User: The target is the ferredoxin subunit of a bifunctional 3-phenylpropionate/cinnamic acid dioxygenase from Actinomycetes: MHWIRACSVDELDDGDALQLSTVPPVAVFKVDGEYYALDDTCTHGQSSLADGYVDGDQVECAWHFAKFDIKSGAVLTPPASIPLCTHKVRIDGEDVMVAIRDRAQSAGGAT
The starting minibinder is: SRSPEERRRSAREKLKALLMEKGISEEDAERFVDEYYEIMFRIKRRSYERAYRAYLEFLKALDEGASAEELVEILREFANQ

Predicted starting complex, target first:
Amino acid sequence: MHWIRACSVDELDDGDALQLSTVPPVAVFKVDGEYYALDDTCTHGQSSLADGYVDGDQVECAWHFAKFDIKSGAVLTPPASIPLCTHKVRIDGEDVMVAIRDRAQSAGGAT
Amino acid sequence: SRSPEERRRSAREKLKALLMEKGISEEDAERFVDEYYEIMFRIKRRSYERAYRAYLEFLKALDEGASAEELVEILREFANQ
């Protein structure tokens, strides 16, 4: 795990989203003054959640409208069932920092 | 960076690009994206579940080489049931 700078603390407004160019991509959301980060790729396709429809603490996939809870990554609309992975967020001075997993490639346990 | 309008535009452009990758002409892809959202919003108003199933059938047909017209018919069947 390593931390990257996503944005400054006042760069986004509530309801805004930002896509990070990580691998895999990460979406950063601002909700009620707080920042949250989720995997950006919808679990059911190639759609970017940073392109999604944000309403309160929910984001809706722009292609198929499955809803996710921004704070937890939980799926809110059946039959979609695969949650999004979340990423830790930390404020460091004026910087929004996001934890990215160190997984360029898993060894798969085979050595 | 993204106003709601910019995000909607980005999502539409990415969907159009996916269709063109699968061999649909730019003109047909542009028309399909408009019809896609019109029909899918109608389906969603009744049921998020139906919208998701319609999307899965759309993806399957697209991967199998369906034309834009065939894709529209698939979505319309979901809207009309």
Where do they meet?

Reply: Three binder helices cover a largely loop-built patch of the target. Helix 1 lies against the target's D51 and W63, helix 2 against W63, F65 and E60, and helix 3 against H44, H64, F65 and P79. All structures and binding outcomes here are predictions from modelled complexes, not measurements.

User: Predict the outcome of the binder mutations R7K+E21A on complex formation.

Reply: Complex formation is predicted to be favoured, so this variant becomes the parent sequence. In helix 1, K7 still packs against the target's D51 but loses arginine's hydrogen bonds to the G15 and G52 backbone. The binder's S1 and R2 gain hydrogen bonds to the target's D16 and A50 backbone, which may compensate. Position 21 has no lasting contact either way, and neither mutation can be credited alone.

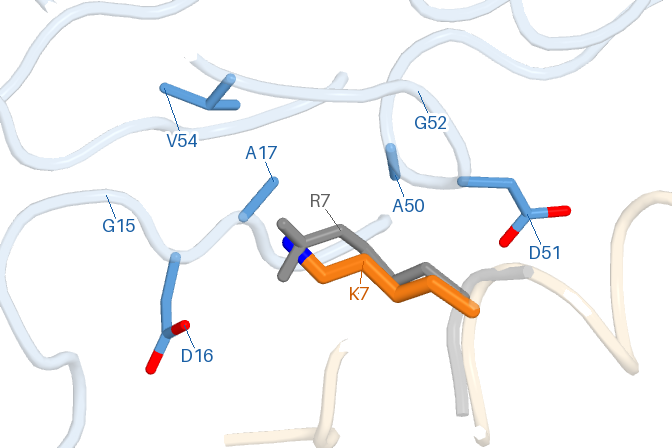
R7K near the target's G15, D51 and G52, with the old side chain gray, the new one orange and target residues blue. Each close-up shows one of several predicted models, with close polar atoms joined by dashes; some don't hold up in repeat predictions, and the text doesn't count them.

User: Say whether R2Y+A11V+L15M raises binding.

Reply: It doesn't; predicted binding falls sharply, with no reliable placement of the binder. The parent's R2 forms a salt bridge with the target's D51, which tyrosine cannot do. A11 and L15 both meet the target's W63, where differently shaped side chains may fit poorly.

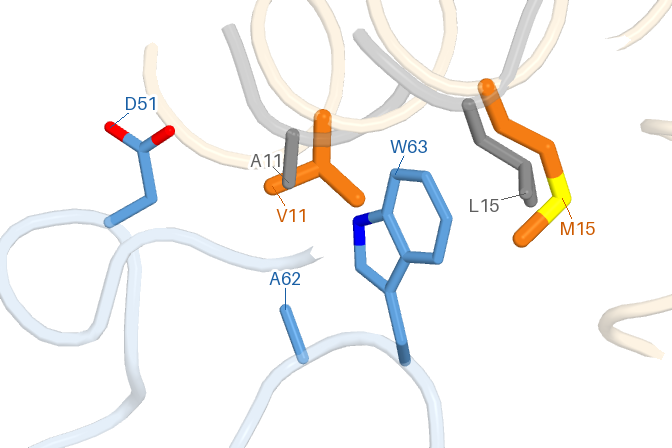
A11V and L15M beside the target's D51, A62 and W63.

User: Choose one label for L15E: beneficial, detrimental or neutral.

Reply: Strongly detrimental in the prediction, which finds no convincing complex. The binder's L15 rests on the target's W63 ring, and glutamate probably fails because it puts a charge into that hydrophobic contact.

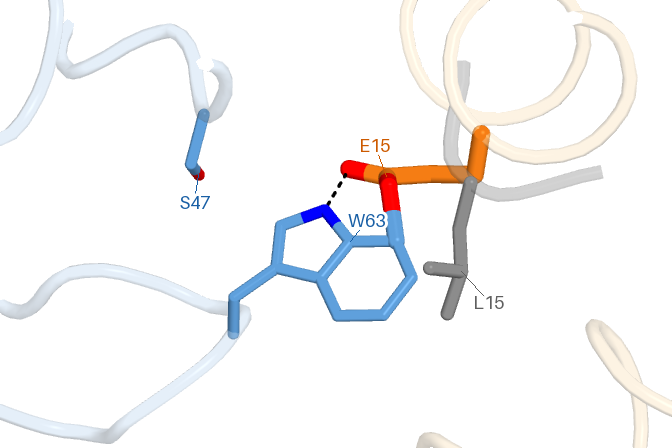
L15E beside the target's S47 and W63.

User: Does S1Y+Y37V bring about stronger binding than the parent sequence has?

Reply: No, modelled binding weakens greatly. At the binder's N-terminus, Y1 still touches the target's D16 but loses serine's hydrogen bonds to it and to the E11 backbone. In helix 2, V37 loses tyrosine's hydrogen bond to the target's A62 backbone and makes no lasting contact. Either loss could matter.

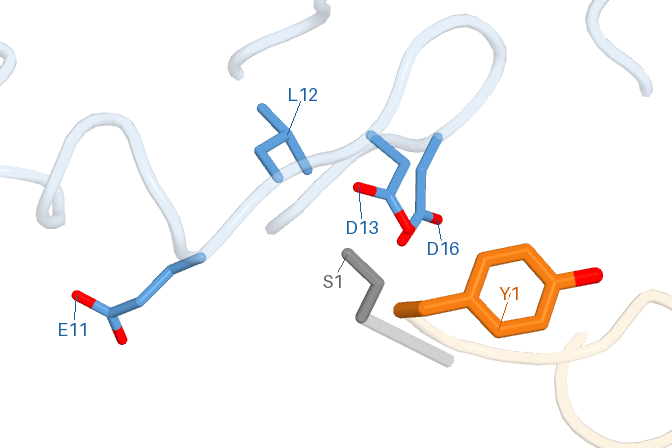
S1Y near the target's E11 and D16.

User: Quick question: does K14S+L15Y+F41W make the binder bind better?

Reply: No, it is predicted to bind far worse, and its position becomes uncertain. Serine cannot replace the binder's K14 salt bridge to the target's D51. The larger residues at 15 and 41 may also crowd the target's W63 and F65, respectively.

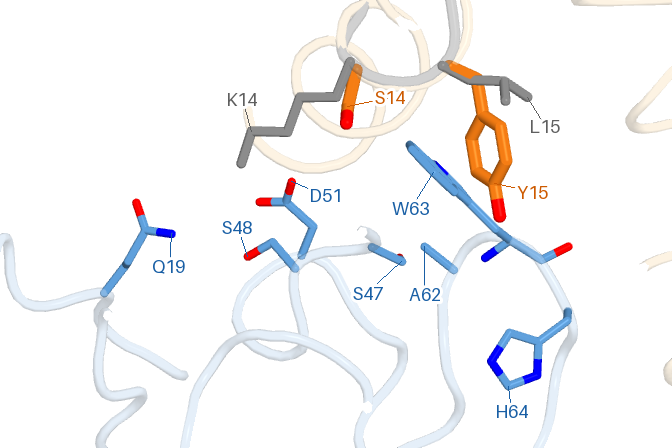
K14S and L15Y, overlaid on the parent's pose, near the target's D51 and W63.

User: What does L18F+Y55N+L59P do to complex formation?

Reply: It is predicted to be heavily disfavoured, with no dependable docking. The binder's L18 and Y55 both contact the target's W63, and Y55 also covers G45 and H64, an area asparagine is probably too small to fill. L59 only grazes the target's H44, but proline there could disrupt helix 3.

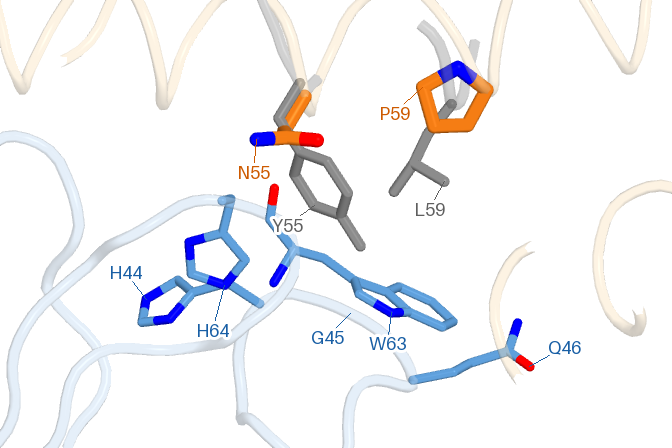
Y55N and L59P, overlaid on the parent's pose, near the target's H44, W63 and H64.

User: Say whether R2K+L59Y raises binding.

Reply: It doesn't; computed binding drops steeply and no clear arrangement emerges. Lysine keeps the charge but may not reproduce the way the binder's R2 holds both the target's D51 and A50 backbone. Alternatively, tyrosine may be too bulky near the target's H44.

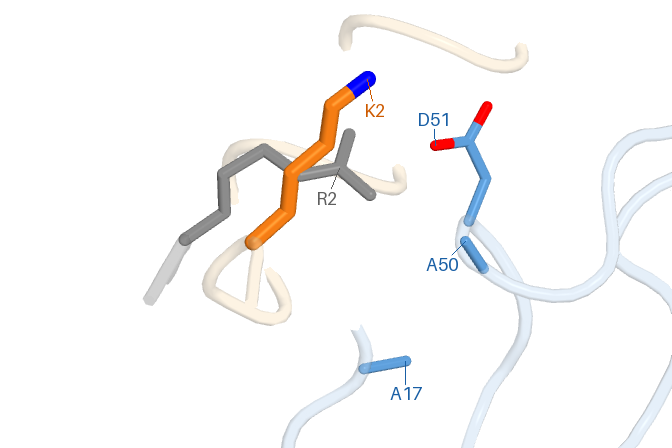
R2K, overlaid on the parent's pose, near the target's A50 and D51.

User: Is Y52F beneficial, detrimental or neutral?

Reply: Beneficial in the prediction, and it joins the parent sequence. This helix 3 residue keeps its packing against the target's H44, P79 and A80 and adds H64 and A66. The binder's Y55 also gains a hydrogen bond to the target's H44 backbone. Removing the hydroxyl seems to let the ring settle more snugly.

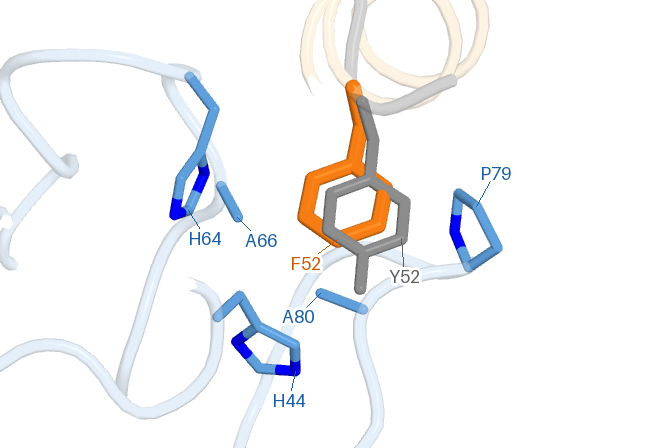
Y52F among the target's H44, H64, A66, P79 and A80.

User: Does K14R+L59Q bring about stronger binding?

Reply: No, predicted binding weakens markedly. The binder's R14 keeps contact with the target's S48 and adds S47 and W63, but gives up lysine's salt bridge to D51. Q59 only brushes the target's H44 and G45. These contacts don't reveal which mutation is responsible.

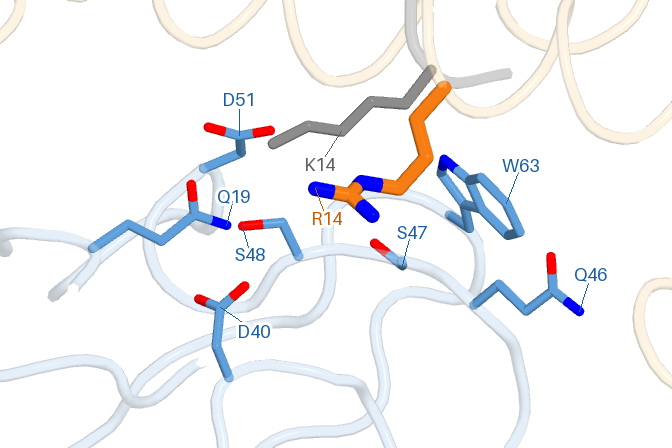
K14R near the target's S47, S48, D51 and W63.

User: Does Y36V+Y55F make it bind better?

Reply: No, it is expected to bind much worse, with no trustworthy bound position. The binder's Y36 and Y55 both pack on the target's W63, and they hydrogen-bond to the backbone of W63 and H44, respectively. The variant removes both hydroxyls and one ring.

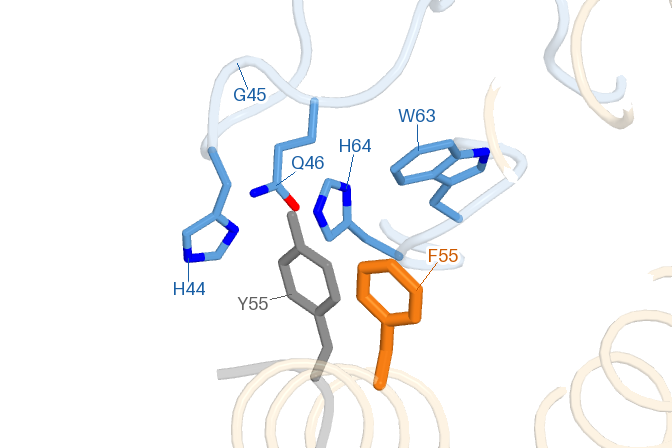
Y55F beside the target's H44, W63 and H64.

User: Predict the outcome of K7W+Y55N on complex formation.

Reply: It is predicted to be strongly disfavoured, and the binder finds no definite position. Tryptophan puts a bulky, uncharged ring where the binder's K7 meets the target's acidic D51. Asparagine removes the ring that covers the target's W63 and H64 and probably cannot reach the H44 backbone.

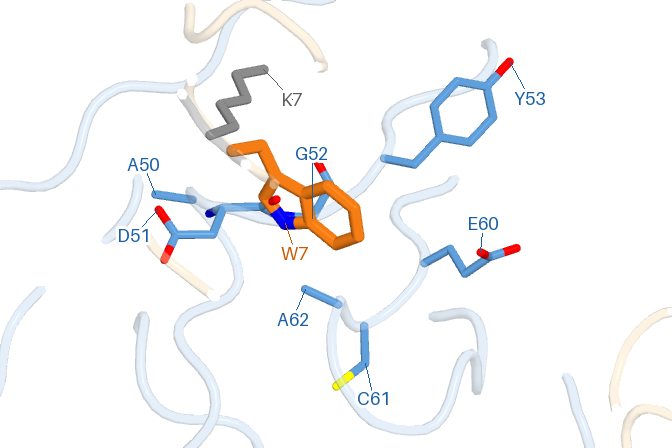
K7W, overlaid on the parent's pose, near the target's D51, G52 and Y53.

User: Say whether K7N+L15V+F52M raises binding.

Reply: It doesn't; modelled binding is far lower and the docking is unreliable. The shorter side chains at 7 and 15 may fall short of the target's D51 and W63. Methionine lacks the flat face that the binder's F52 offers the target's H44, H64 and P79.

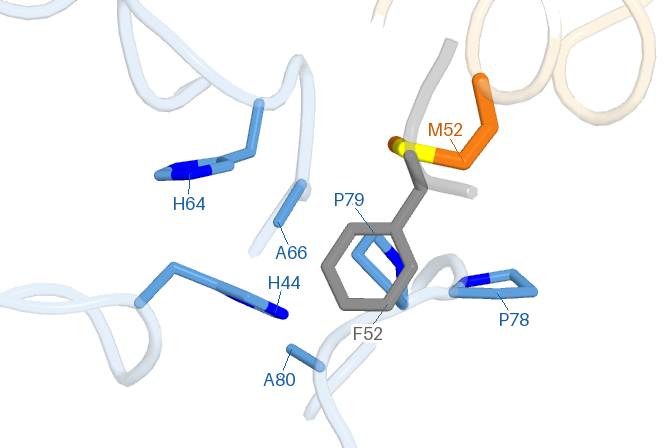
F52M among the target's H44, H64, A66 and P79.

User: Choose a label for Y36I: beneficial, detrimental or neutral.

Reply: Severely detrimental, by prediction, leaving no credible complex. Isoleucine is hydrophobic but has neither the ring that the binder's Y36 lays against the target's W63 nor the hydroxyl that bonds to its backbone. Hydrophobicity alone appears insufficient here.

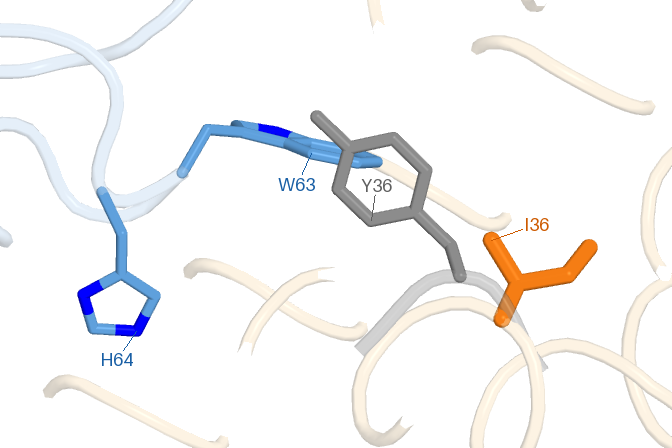
Y36I beside the target's W63 and H64.

User: Does Y48F bring about stronger binding?

Reply: No, computed binding weakens greatly. In helix 3, Y48 hydrogen-bonds to the target's E60 and packs against F65 and K67, whereas F48 merely grazes F65. The binder's Y55 also loses its bond to the target's H44, though L18 gains contact with the target's Q46. This hydroxyl, unlike the one removed at 52, has a polar partner and probably anchors the ring.

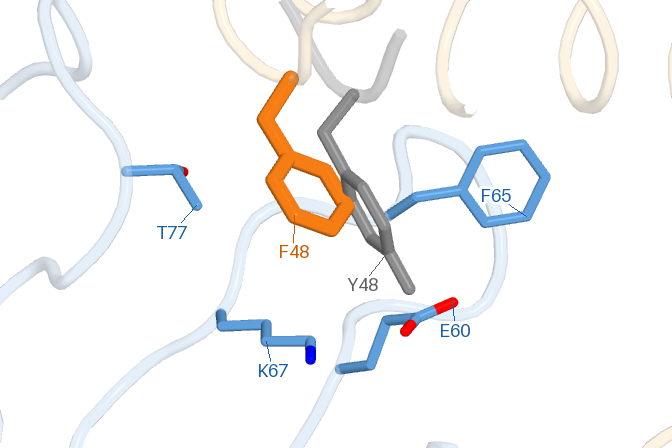
Y48F near the target's E60, F65 and K67.

User: Does K7R+L19A+F52Y make it bind better?

Reply: No, it is predicted to bind far worse. R7 regains a hydrogen bond to the target's G52 backbone, but Y52 loses the target's H64, A66 and A80. The binder's R2 and Y55 also lose their hydrogen bonds to the target's backbone. Position 19 has no lasting target contact, though alanine could loosen the binder's own packing. The result is consistent with the earlier preference for F52.

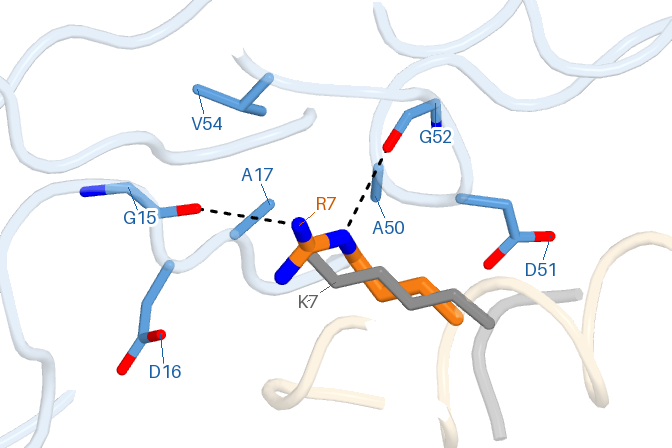
K7R near the target's G15, D51 and G52.

User: How does K14R+Y37F+D63N affect complex formation?

Reply: It is predicted to be favoured, and all three mutations enter the parent sequence. R14 trades the salt bridge to the target's D51 for a hydrogen bond to the Q46 backbone and added packing on S47 and W63. F37 loses the hydrogen bond to the target's A62 and touches only lightly, while the binder's N63 has no lasting contact. The binder's A51 and Y55 gain packing on the target's F65 and H44, respectively.

No one mutation can be credited. Still, K14R is evidently tolerable here, so its earlier failure may reflect L59Q or the missing Q46 bond.

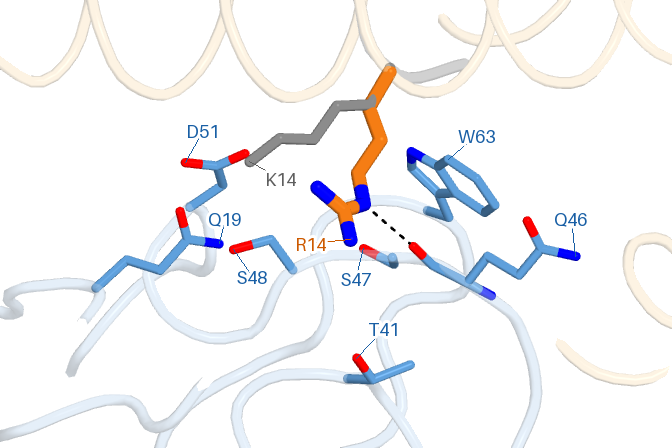
K14R near the target's Q46, S47, S48, D51 and W63.

User: Say whether L15M+Y55F+A79L raises binding.

Reply: It doesn't; predicted binding drops sharply. M15 still packs on the target's W63, and the binder's position 79 has no lasting contact either way. F55 keeps its packing but loses the hydrogen bond to the target's H44 backbone, and the binder's A51 and F52 lose contact with the target's F65 and A66. The missing hydroxyl is a plausible cause, though it is not isolated.

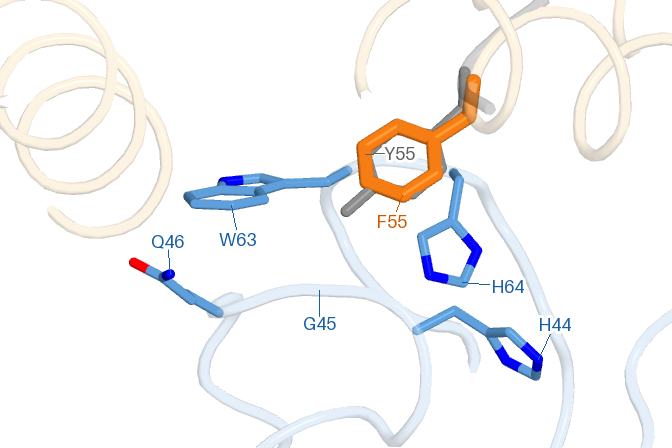
Y55F beside the target's H44, G45, W63 and H64.

User: Is R2A+K7I beneficial, detrimental or neutral?

Reply: Highly detrimental in the model, where the binder shifts position. A2 loses arginine's bonds to the target's D51 and A50, I7 leaves D51 and just grazes A62, and the binder's S1 loses its hydrogen bond to the target's D16. Removing two positive charges beside this acidic patch probably unseats helix 1.

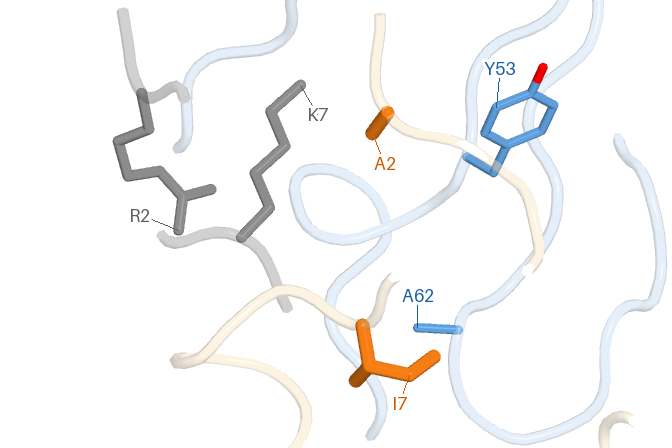
K7I and R2A near the target's Y53 and A62, with the old binder overlaid on the new pose.

User: Which design comes out best, and what does this target want?

Reply: The best carries R7K+K14R+E21A+Y37F+Y52F+D63N. It is predicted to bind far better than the start, with a confidently modelled interface: SRSPEEKRRSARERLKALLMAKGISEEDAERFVDEYFEIMFRIKRRSYERAFRAYLEFLKALNEGASAEELVEILREFANQ

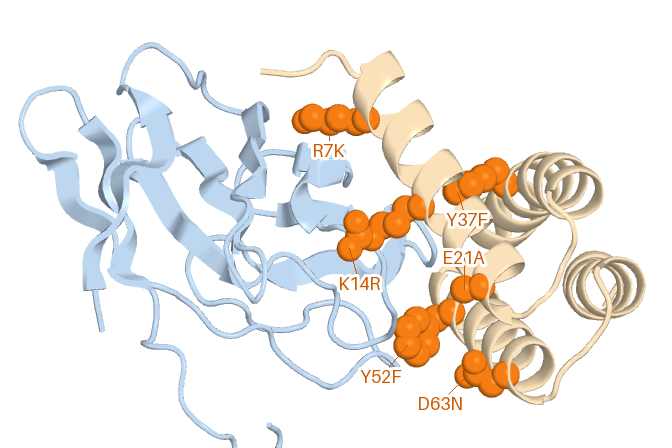
The whole final complex, with the target pale blue, the binder pale orange and side chains differing from the start as orange spheres.

The predictions favour hydrophobic packing around the target's W63, from the binder's L15 and L18, and around its F65, from M40 and F41. They favour phenylalanine over tyrosine at binder position 52, against the target's H44, H64 and P79. At 36, 48 and 55 they favour tyrosine, whose hydroxyl can bond to the target's W63 backbone, E60 and H44 backbone, respectively.

Around these, the favoured design sets R2 and K7 beside the target's D51, K44 beside its E60, and R14 along its Q46 to S48 loop.

The clearest changes to avoid are a negative charge at binder position 15, an aliphatic replacement at 36 and loss of the hydroxyl at 48. Replacing R2, Y55 or L59 also fares badly in the predictions, but always alongside other mutations, so those warnings are less certain.